# Designing a small binder for a Nocardia acetyltransferase

The target is an amino-acid N-acetyltransferase from Nocardia, and the sequence shown may be only one domain of it.

Target sequence: MTQQTEARAPELDSIVVAPMASTEDARAFKDLNLEWIEAFFSIEPADLVTLDNPQAIVDGGGEVLIARLDGVAVGCVALVQEHPGVFELSKMAVSPHTRGRGIGRIVLAAALERVRALGAQELFLASNARLASAVHLYEAMGFVHVPPSELPPSPYDRADVFMRYPLN

The site combined an exposed strand, D13 to P19, the loop leading into it, and a neighbouring helix that included R105, I106, A109, A110, E113 and R114. Facing it was a minibinder of 66 residues.

Starting binder: SISVEVYEKGGLITVKVELEDEDGDGKPERRVLRVIFPSDESPESIASLALDLLDIFRDDFLRRRR

Structure prediction before any mutation:
């Protein structure tokens, strides 16, 4: 029997990015984000609002994306609609164990396409300079720094980097 | 070989990018990326994403081989 030599080899890397659809996805979103929040900062009240009920993001016209590598959740991002057509990219997280595999670039590319399909006229984010690799990724993908006066007020005390994506 | 597929199943659109090295080396290496959307995406957005994903995969694949 030579069936294995004629069959395709098993996938070496399988990356799936999809909208949050299950309680497992919601748990992964929370866990991935708690990892960087607790590593660099302290949990703020606005974090609990989002992480304890990510379905509210979807119900508000936004979206949550989960990236899985060989079935294991390794990345996520939220697109939060603050007002009609005004979106915030929030709660971007990538597992440290998968650094160098392009997970962040893939998740962000998918988010940028999704936010256009959701009708975005504005897309912004707030981050922190201590999250240097995230800020570098946003810069590489086309986000530009702006003064905080150009954006809605951030609910996070930790926010000190403010960026916008030029949709047009 | 390089393939890009776009298909709809169950109200979702999948963009699949696959890279497979079967030429001359004797050991297959396969990498697959699937990005899944609700079916409200425009054909132009899907095409743009497929090209972006192909570039990301190709860059990562070439980097690993070097």
């Amino acid at each position: 029997m030579t069936q294995q030599t004629e069959a395709r080899a098993p996938e070496l890397d399988s990356i799936v990015v999809a909208p949050m659809a299950s309680t497992e996805d919601a748990r992964a979103f929370k866990d991935l984000n708690l990892e960087w929040i607790e590593a660099f900062f302290s949990i703020e009240p606005a974090d609990l609002v989002t992480l304890d009920n990510p379905q509210a993001i979807v119900d508000g016209g936004g979206e949550v994306l989960i990236a899985r590598l060989d079935g294991v959740a390794v990345g996520c991002v939220a697109l939060v609609q603050e007002h009609p057509g005004v979106f915030e990219l929030s709660k971007m997280a990538v597992s440290p164990h998968t650094r160098g595999r392009g997970i962040g670039r893939i998740v962000l590319a998918a988010a940028l396409e999704r936010v256009r399909a959701l009708g975005a006229q504005e897309l912004f984010l707030a981050s922190n300079a201590r999250l240097a690799s995230a800020v570098h990724l946003y810069e590489a993908m086309g986000f530009v720094h702006v003064p905080p006066s150009e954006l809605p007020p951030s609910p996070y005390d930790r926010a000190d980097v403010f960026m916008r994506y030029p949709l047009n | 070989s390089i393939s890009v597929e776009v298909y709809e199943k169950g109200g979702l659109i999948t963009v699949k990018v696959e890279l497979e090295d079967e030429d001359g080396d004797g050991k297959p290496e396969r990498r697959v990326l699937r990005v899944i959307f609700p079916s409200d995406e425009s054909p132009e957005s899907i095409a743009s994403l497929a090209l972006d994903l192909l570039d990301i995969f190709r860059d990562d694949f070439l980097r690993r081989r070097r």

The binder's third strand paired with the target's strand through backbone hydrogen bonds, while its helix lay against the target's helix. Every structure and every effect on binding that we will look at was computed, and none was measured. Each candidate was built on the running best and compared with it.

## The binder's loop and helix

We began with D40S, in the loop after the binder's third strand, where the aspartate only grazed the target's R114. Computed binding went down, and the substitution was dropped. The model could no longer place the binder reliably. Perhaps the negative charge mattered near that arginine, or the aspartate helped shape the loop.

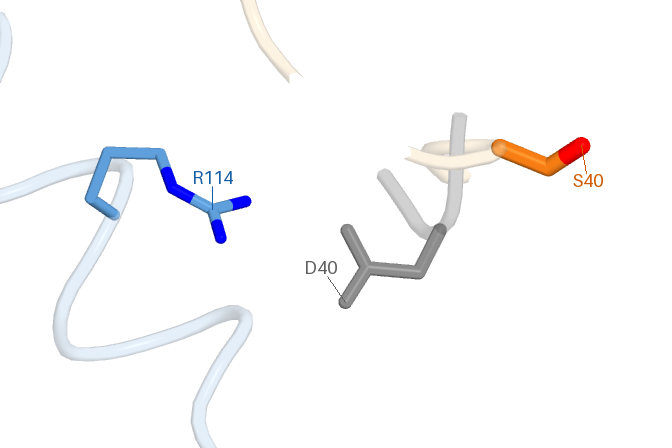
D40S is shown near the target's R114, with the old side chain gray, the new one orange and target residues blue. Only one of the repeated predictions is pictured each time, with dashes for its possible hydrogen bonds; the text follows the consensus of the predictions, so the two can differ.

Next came L54V, at a position in the binder's helix with no lasting contact to the target. The modelled interaction got stronger, and this candidate became the running best. Valine made no steady contact either, so the interface does not explain the gain, although a change in the binder's own packing might.

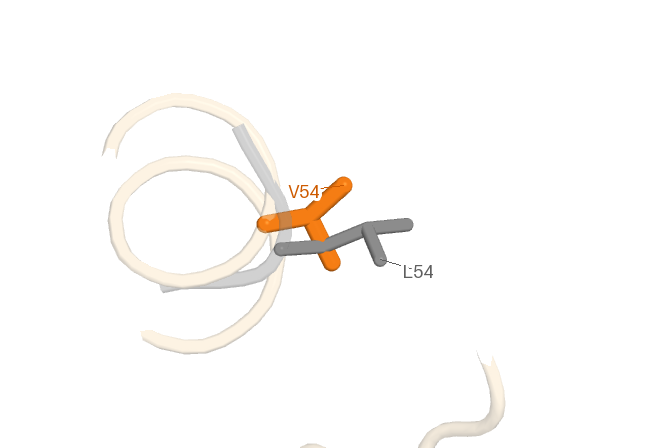
L54V is shown with no target residue close enough to be drawn.

## The pairing strand

R30Y/R34H replaced two arginines on the binder's third strand. R30 formed a salt bridge with the target's E11, sat near the like charge of R8 and made a backbone hydrogen bond with L12. R34 bonded through its backbone to the target's I15 and V17. The candidate was predicted to bind far worse and had no dependable docked structure. Losing positive charge near E11 may have hurt, but we cannot divide the blame between the substitutions.

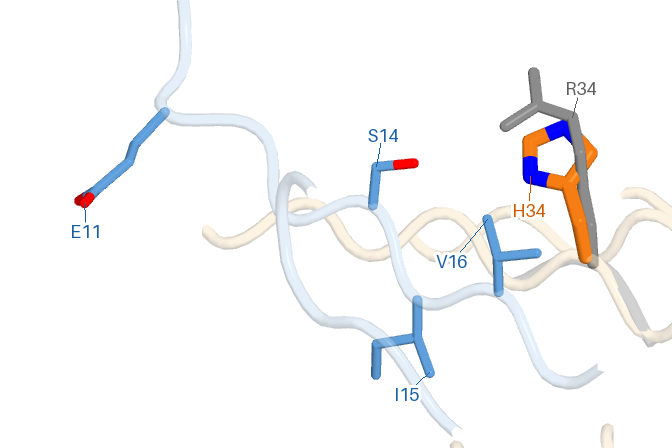
R34H is shown with the target's E11, S14, I15 and V16.

Further along that strand was V35Q/F37P. The valine packed against the target's V17, and the phenylalanine against R114. Computed binding fell sharply, and again the binder's placement was uncertain. Glutamine brings a polar group to a hydrophobic contact, while proline lacks a backbone NH and tends to disrupt strands. Either could have been responsible.

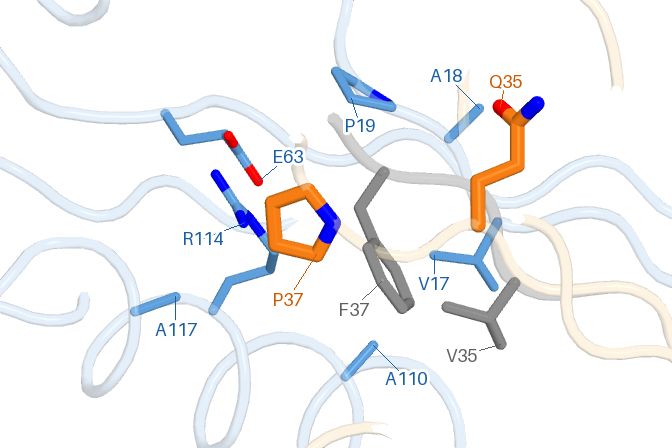
V35Q/F37P is laid onto the earlier design's pose, with target residues including V17, A110 and R114.

## The helix facing E113

Now take L49W, in the binder's helix, where leucine rested against the target's E113. The modelled interaction got weaker. Tryptophan kept that contact and reached A110 as well, so touching more of the target was no guarantee of a gain. Its large ring may have been awkward to fit between the helices.

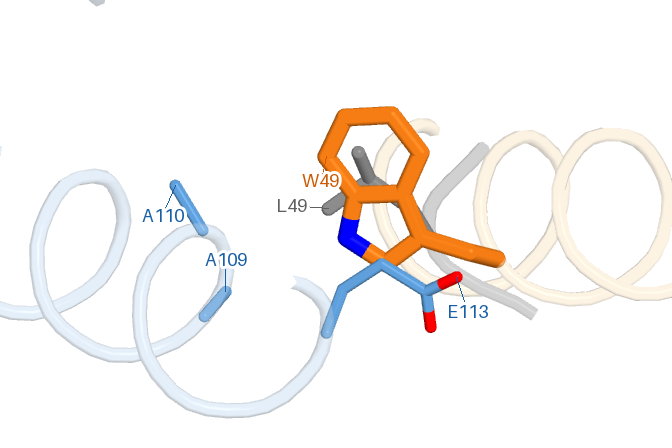
L49W is shown with the target's A109, A110 and E113.

One helical turn away, S45T changed a serine that just brushed the target's E113. This candidate was predicted to bind worse, so serine stayed. Threonine made only glancing contact with E113 and A117. Those contacts explain little, though a side chain branched next to the backbone is generally less comfortable in a helix.

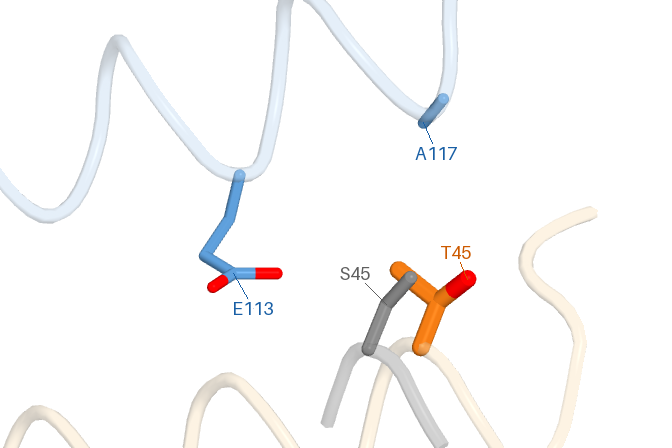
S45T is shown with the target's E113 and A117.

## Side chains along the strand

R34Y returned to the binder arginine whose backbone paired with the target's I15 and V17. Computed binding stayed about the same, and the running best kept its arginine. Tyrosine preserved the backbone bonds and packed against the target's V16, with no net benefit.

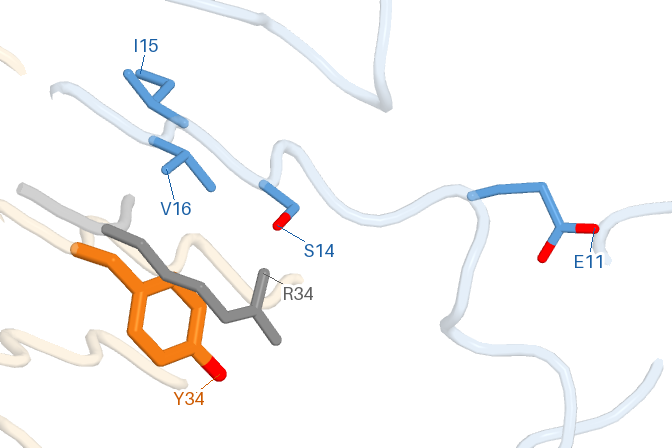
R34Y is shown with the target's E11, S14, I15 and V16.

Then came R31F. This binder arginine lay against the target's D13, formed a salt bridge with it and donated a hydrogen bond to the backbone of R101. The modelled interaction became much weaker, and no convincing pose emerged. Phenylalanine can supply neither the charge nor the hydrogen bond, which probably made it a poor match for this polar pocket.

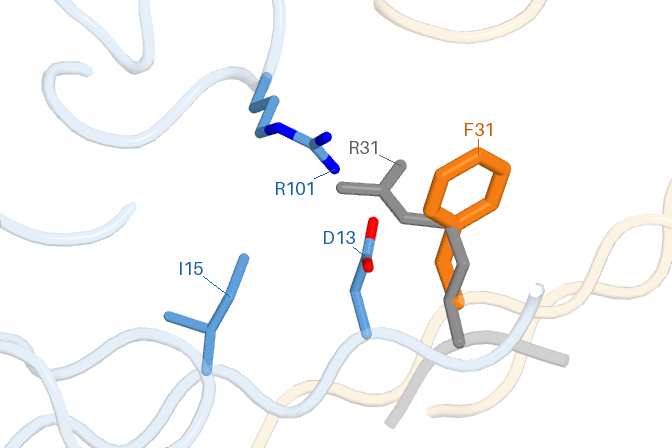
R31F is shown with the target's D13, I15 and R101.

L33Y/R34Y put tyrosines side by side on the strand. L33 packed against the target's I15 and I106, and R34 made its backbone bonds as before. Down went computed binding. Both positions kept those contacts, Y34 added V16, and the binder's V32 shifted from the target's E11 to L12. However, the binder lost R30's salt bridge to E11 and F37's packing on R114. Since R34Y alone had been neutral, L33Y was the likely cause, perhaps because its larger ring displaced the strand.

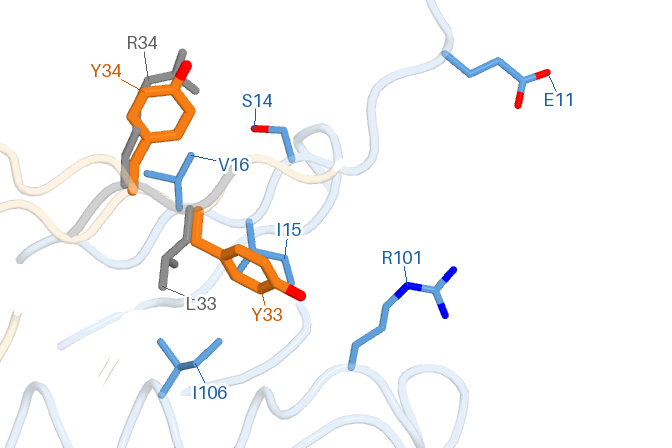
L33Y/R34Y is shown with target residues including I15, V16 and I106.

## Across the helix and strand

In S48R, the starting point was a serine in the binder's helix that hardly reached the target's E113. The candidate was predicted to bind better and took over as the running best, carrying L54V with it. Arginine packed along E113 and formed a salt bridge with it, while the binder's F37 gained contact with A110. The new charge pair apparently outweighed any repulsion from the target's nearby R116.

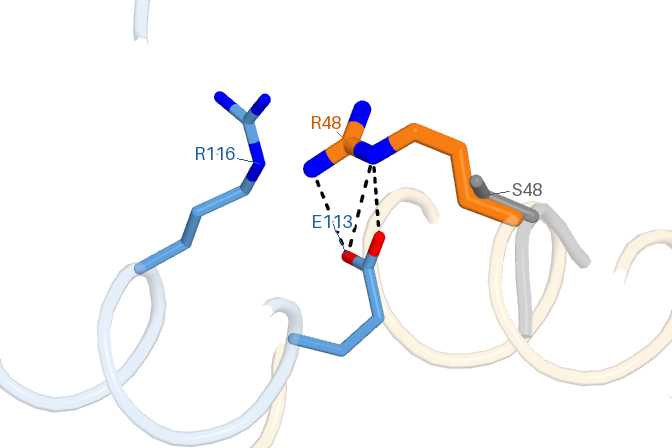
S48R is shown with the target's E113 and R116.

On that background, R34W revisited the binder position paired with the target's I15 and V17. Computed binding dropped steeply. Tryptophan kept the backbone bonds and touched V16, just as tyrosine had. Elsewhere, the binder's E18 lost a salt bridge to the target's R8, R30 moved away from that same arginine, and F37 left A110. This suggests a wider shift in the fit, though the local contacts do not say why the two aromatics differed.

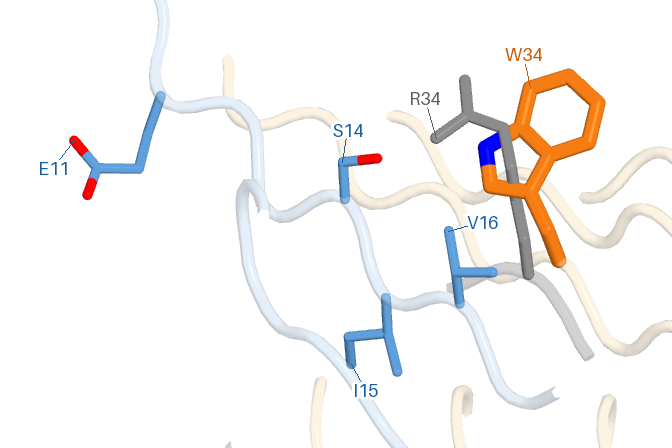
R34W is shown with the target's E11, S14, I15 and V16.

S45R/I56W changed two well-separated positions in the binder's helix. S45 was at the fringe of the target's E113, and I56 packed against R105 and I106. The modelled interaction was far weaker. R45 reached the target's R116, W56 touched G102 and I106, and the binder's R34 gained a hydrogen bond to S14. Meanwhile, R48 no longer packed on E113 or sat near R116, and F37 lost A110. The added bulk may have shifted the helix, but neither substitution was tested alone.

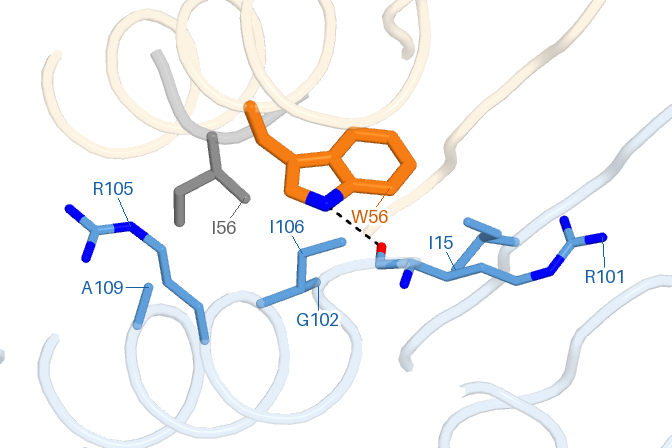
I56W is shown with target residues including G102, R105 and I106.

R34T tried a small side chain where the binder's backbone met the target's I15 and V17. It was predicted to bind worse. Threonine also kept the backbone bonds and packed on V16, and as with tryptophan, the binder's E18 and R30 lost touch with the target's R8. Size alone cannot account for this position, and contact with V16 had not brought a predicted gain in any of these candidates.

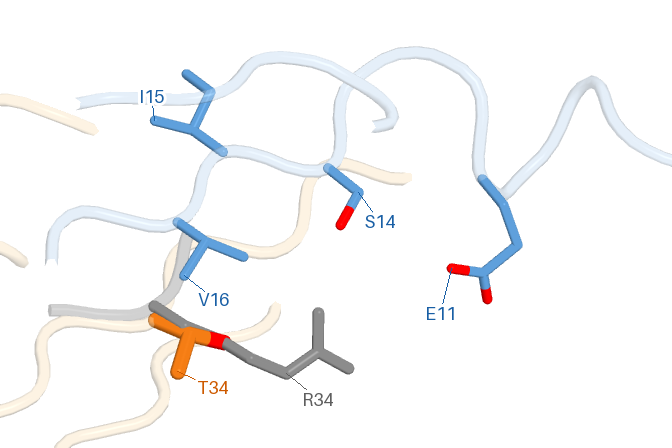
R34T is shown with the target's E11, S14, I15 and V16.

Consider R48H/L49Y, in the binder's helix. R48 lay along the target's E113 in a salt bridge, close to R116, and L49 packed on A109 and E113. Computed binding went down. Histidine held no steady contact, tyrosine added A110 to the leucine's partners, and the binder's F37 lost A110. The missing salt bridge is a plausible cause, though a ring at position 49 had also been unfavorable in L49W.

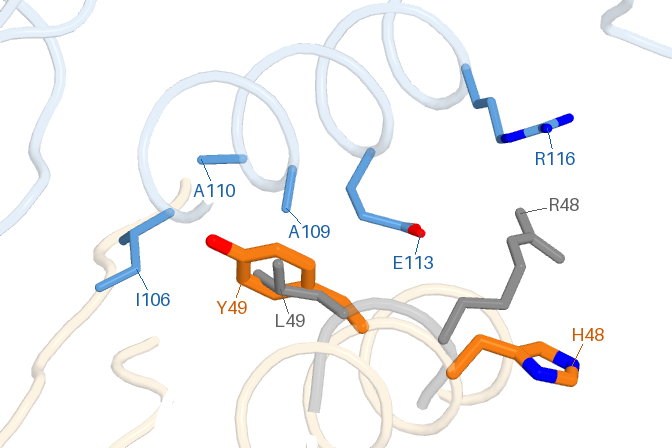
R48H/L49Y is shown with target residues including A109, A110, E113 and R116.

## Around the target's charged helix

F37L/D52T combined a strand substitution with a helix substitution. The binder's F37 packed on the target's A110 and R114, while D52 sat near E113, negative against negative. The modelled interaction got stronger, making this the running best. Leucine retained R114, and threonine packed on A109. The binder's S45 gained a hydrogen bond to E113 and R48 packed on R116, although E41 traded its salt bridge with R114 for a place near E113. Relief of the repulsion at position 52 may have helped, but the gain belongs to the pair.

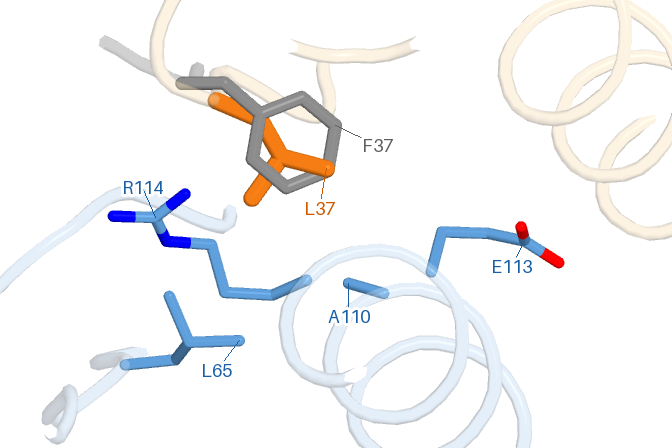
F37L is shown with the target's L65, A110, E113 and R114.

E29R/E41L replaced two binder glutamates. E29, on the third strand, packed against the target's L12, and E41, in the loop, pressed against the like-charged E113. Computed binding went up, and both substitutions were kept. R29 only skimmed A9 and L12, L41 packed on E113 without a charge conflict, and the binder's V35 lost contact with V17. Removing negative charge near an acidic surface is a reasonable explanation, though the two effects were not separated.

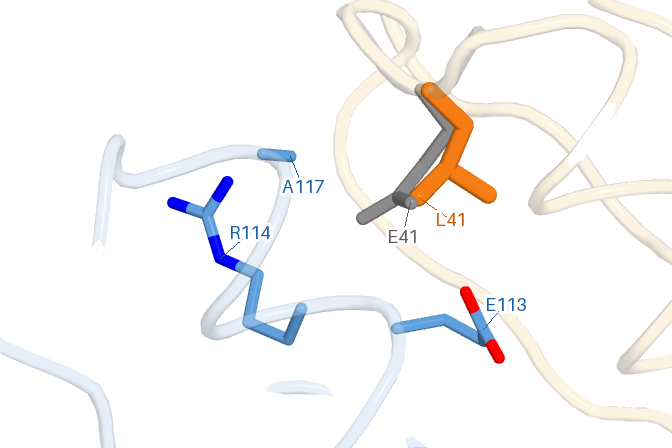
E41L is shown with the target's E113, R114 and A117.

## The whole interface

That candidate was the overall best, carrying E29R/F37L/E41L/S48R/D52T/L54V. It was predicted to bind far better than the starting design, and its interface was modelled with confidence.

Final binder: SISVEVYEKGGLITVKVELEDEDGDGKPRRRVLRVILPSDLSPESIARLALTLVDIFRDDFLRRRR

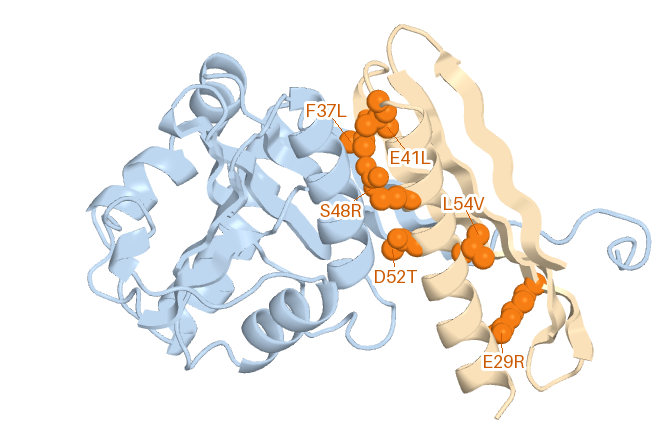
The final complex is shown with the target pale blue, the binder pale orange and the side chains that differ from the start as orange spheres.

So what does this target want? The predictions favored a binder strand running from position 30 to 36, with backbone bonds to the target's L12, I15 and V17. They favored keeping arginine at 31, beside the target's D13, and at 34, which in the final model formed a salt bridge with E11, although tyrosine was tolerated at 34. Aliphatic side chains at 33, 35, 37, 49 and 56 covered the target's I15 and the helix face from R105 to R114.

Around the target's E113, the predictions favored arginine at 48, serine at 45 and, as parts of paired substitutions, uncharged residues at 41 and 52. Acids still had a place opposite the target's arginines, with the binder's E18 and E20 at R8, D40 at R114 and D59 at R105. Valine was preferred to leucine at 54, away from the contact surface.

The features to avoid, on these predictions, were acids crowding E113, new aromatic rings at 31, 33, 49 or 56, tryptophan or threonine at 34, and glutamine with proline in the pairing strand. Some of those were seen only in combination, so they are weaker lessons than the single substitutions.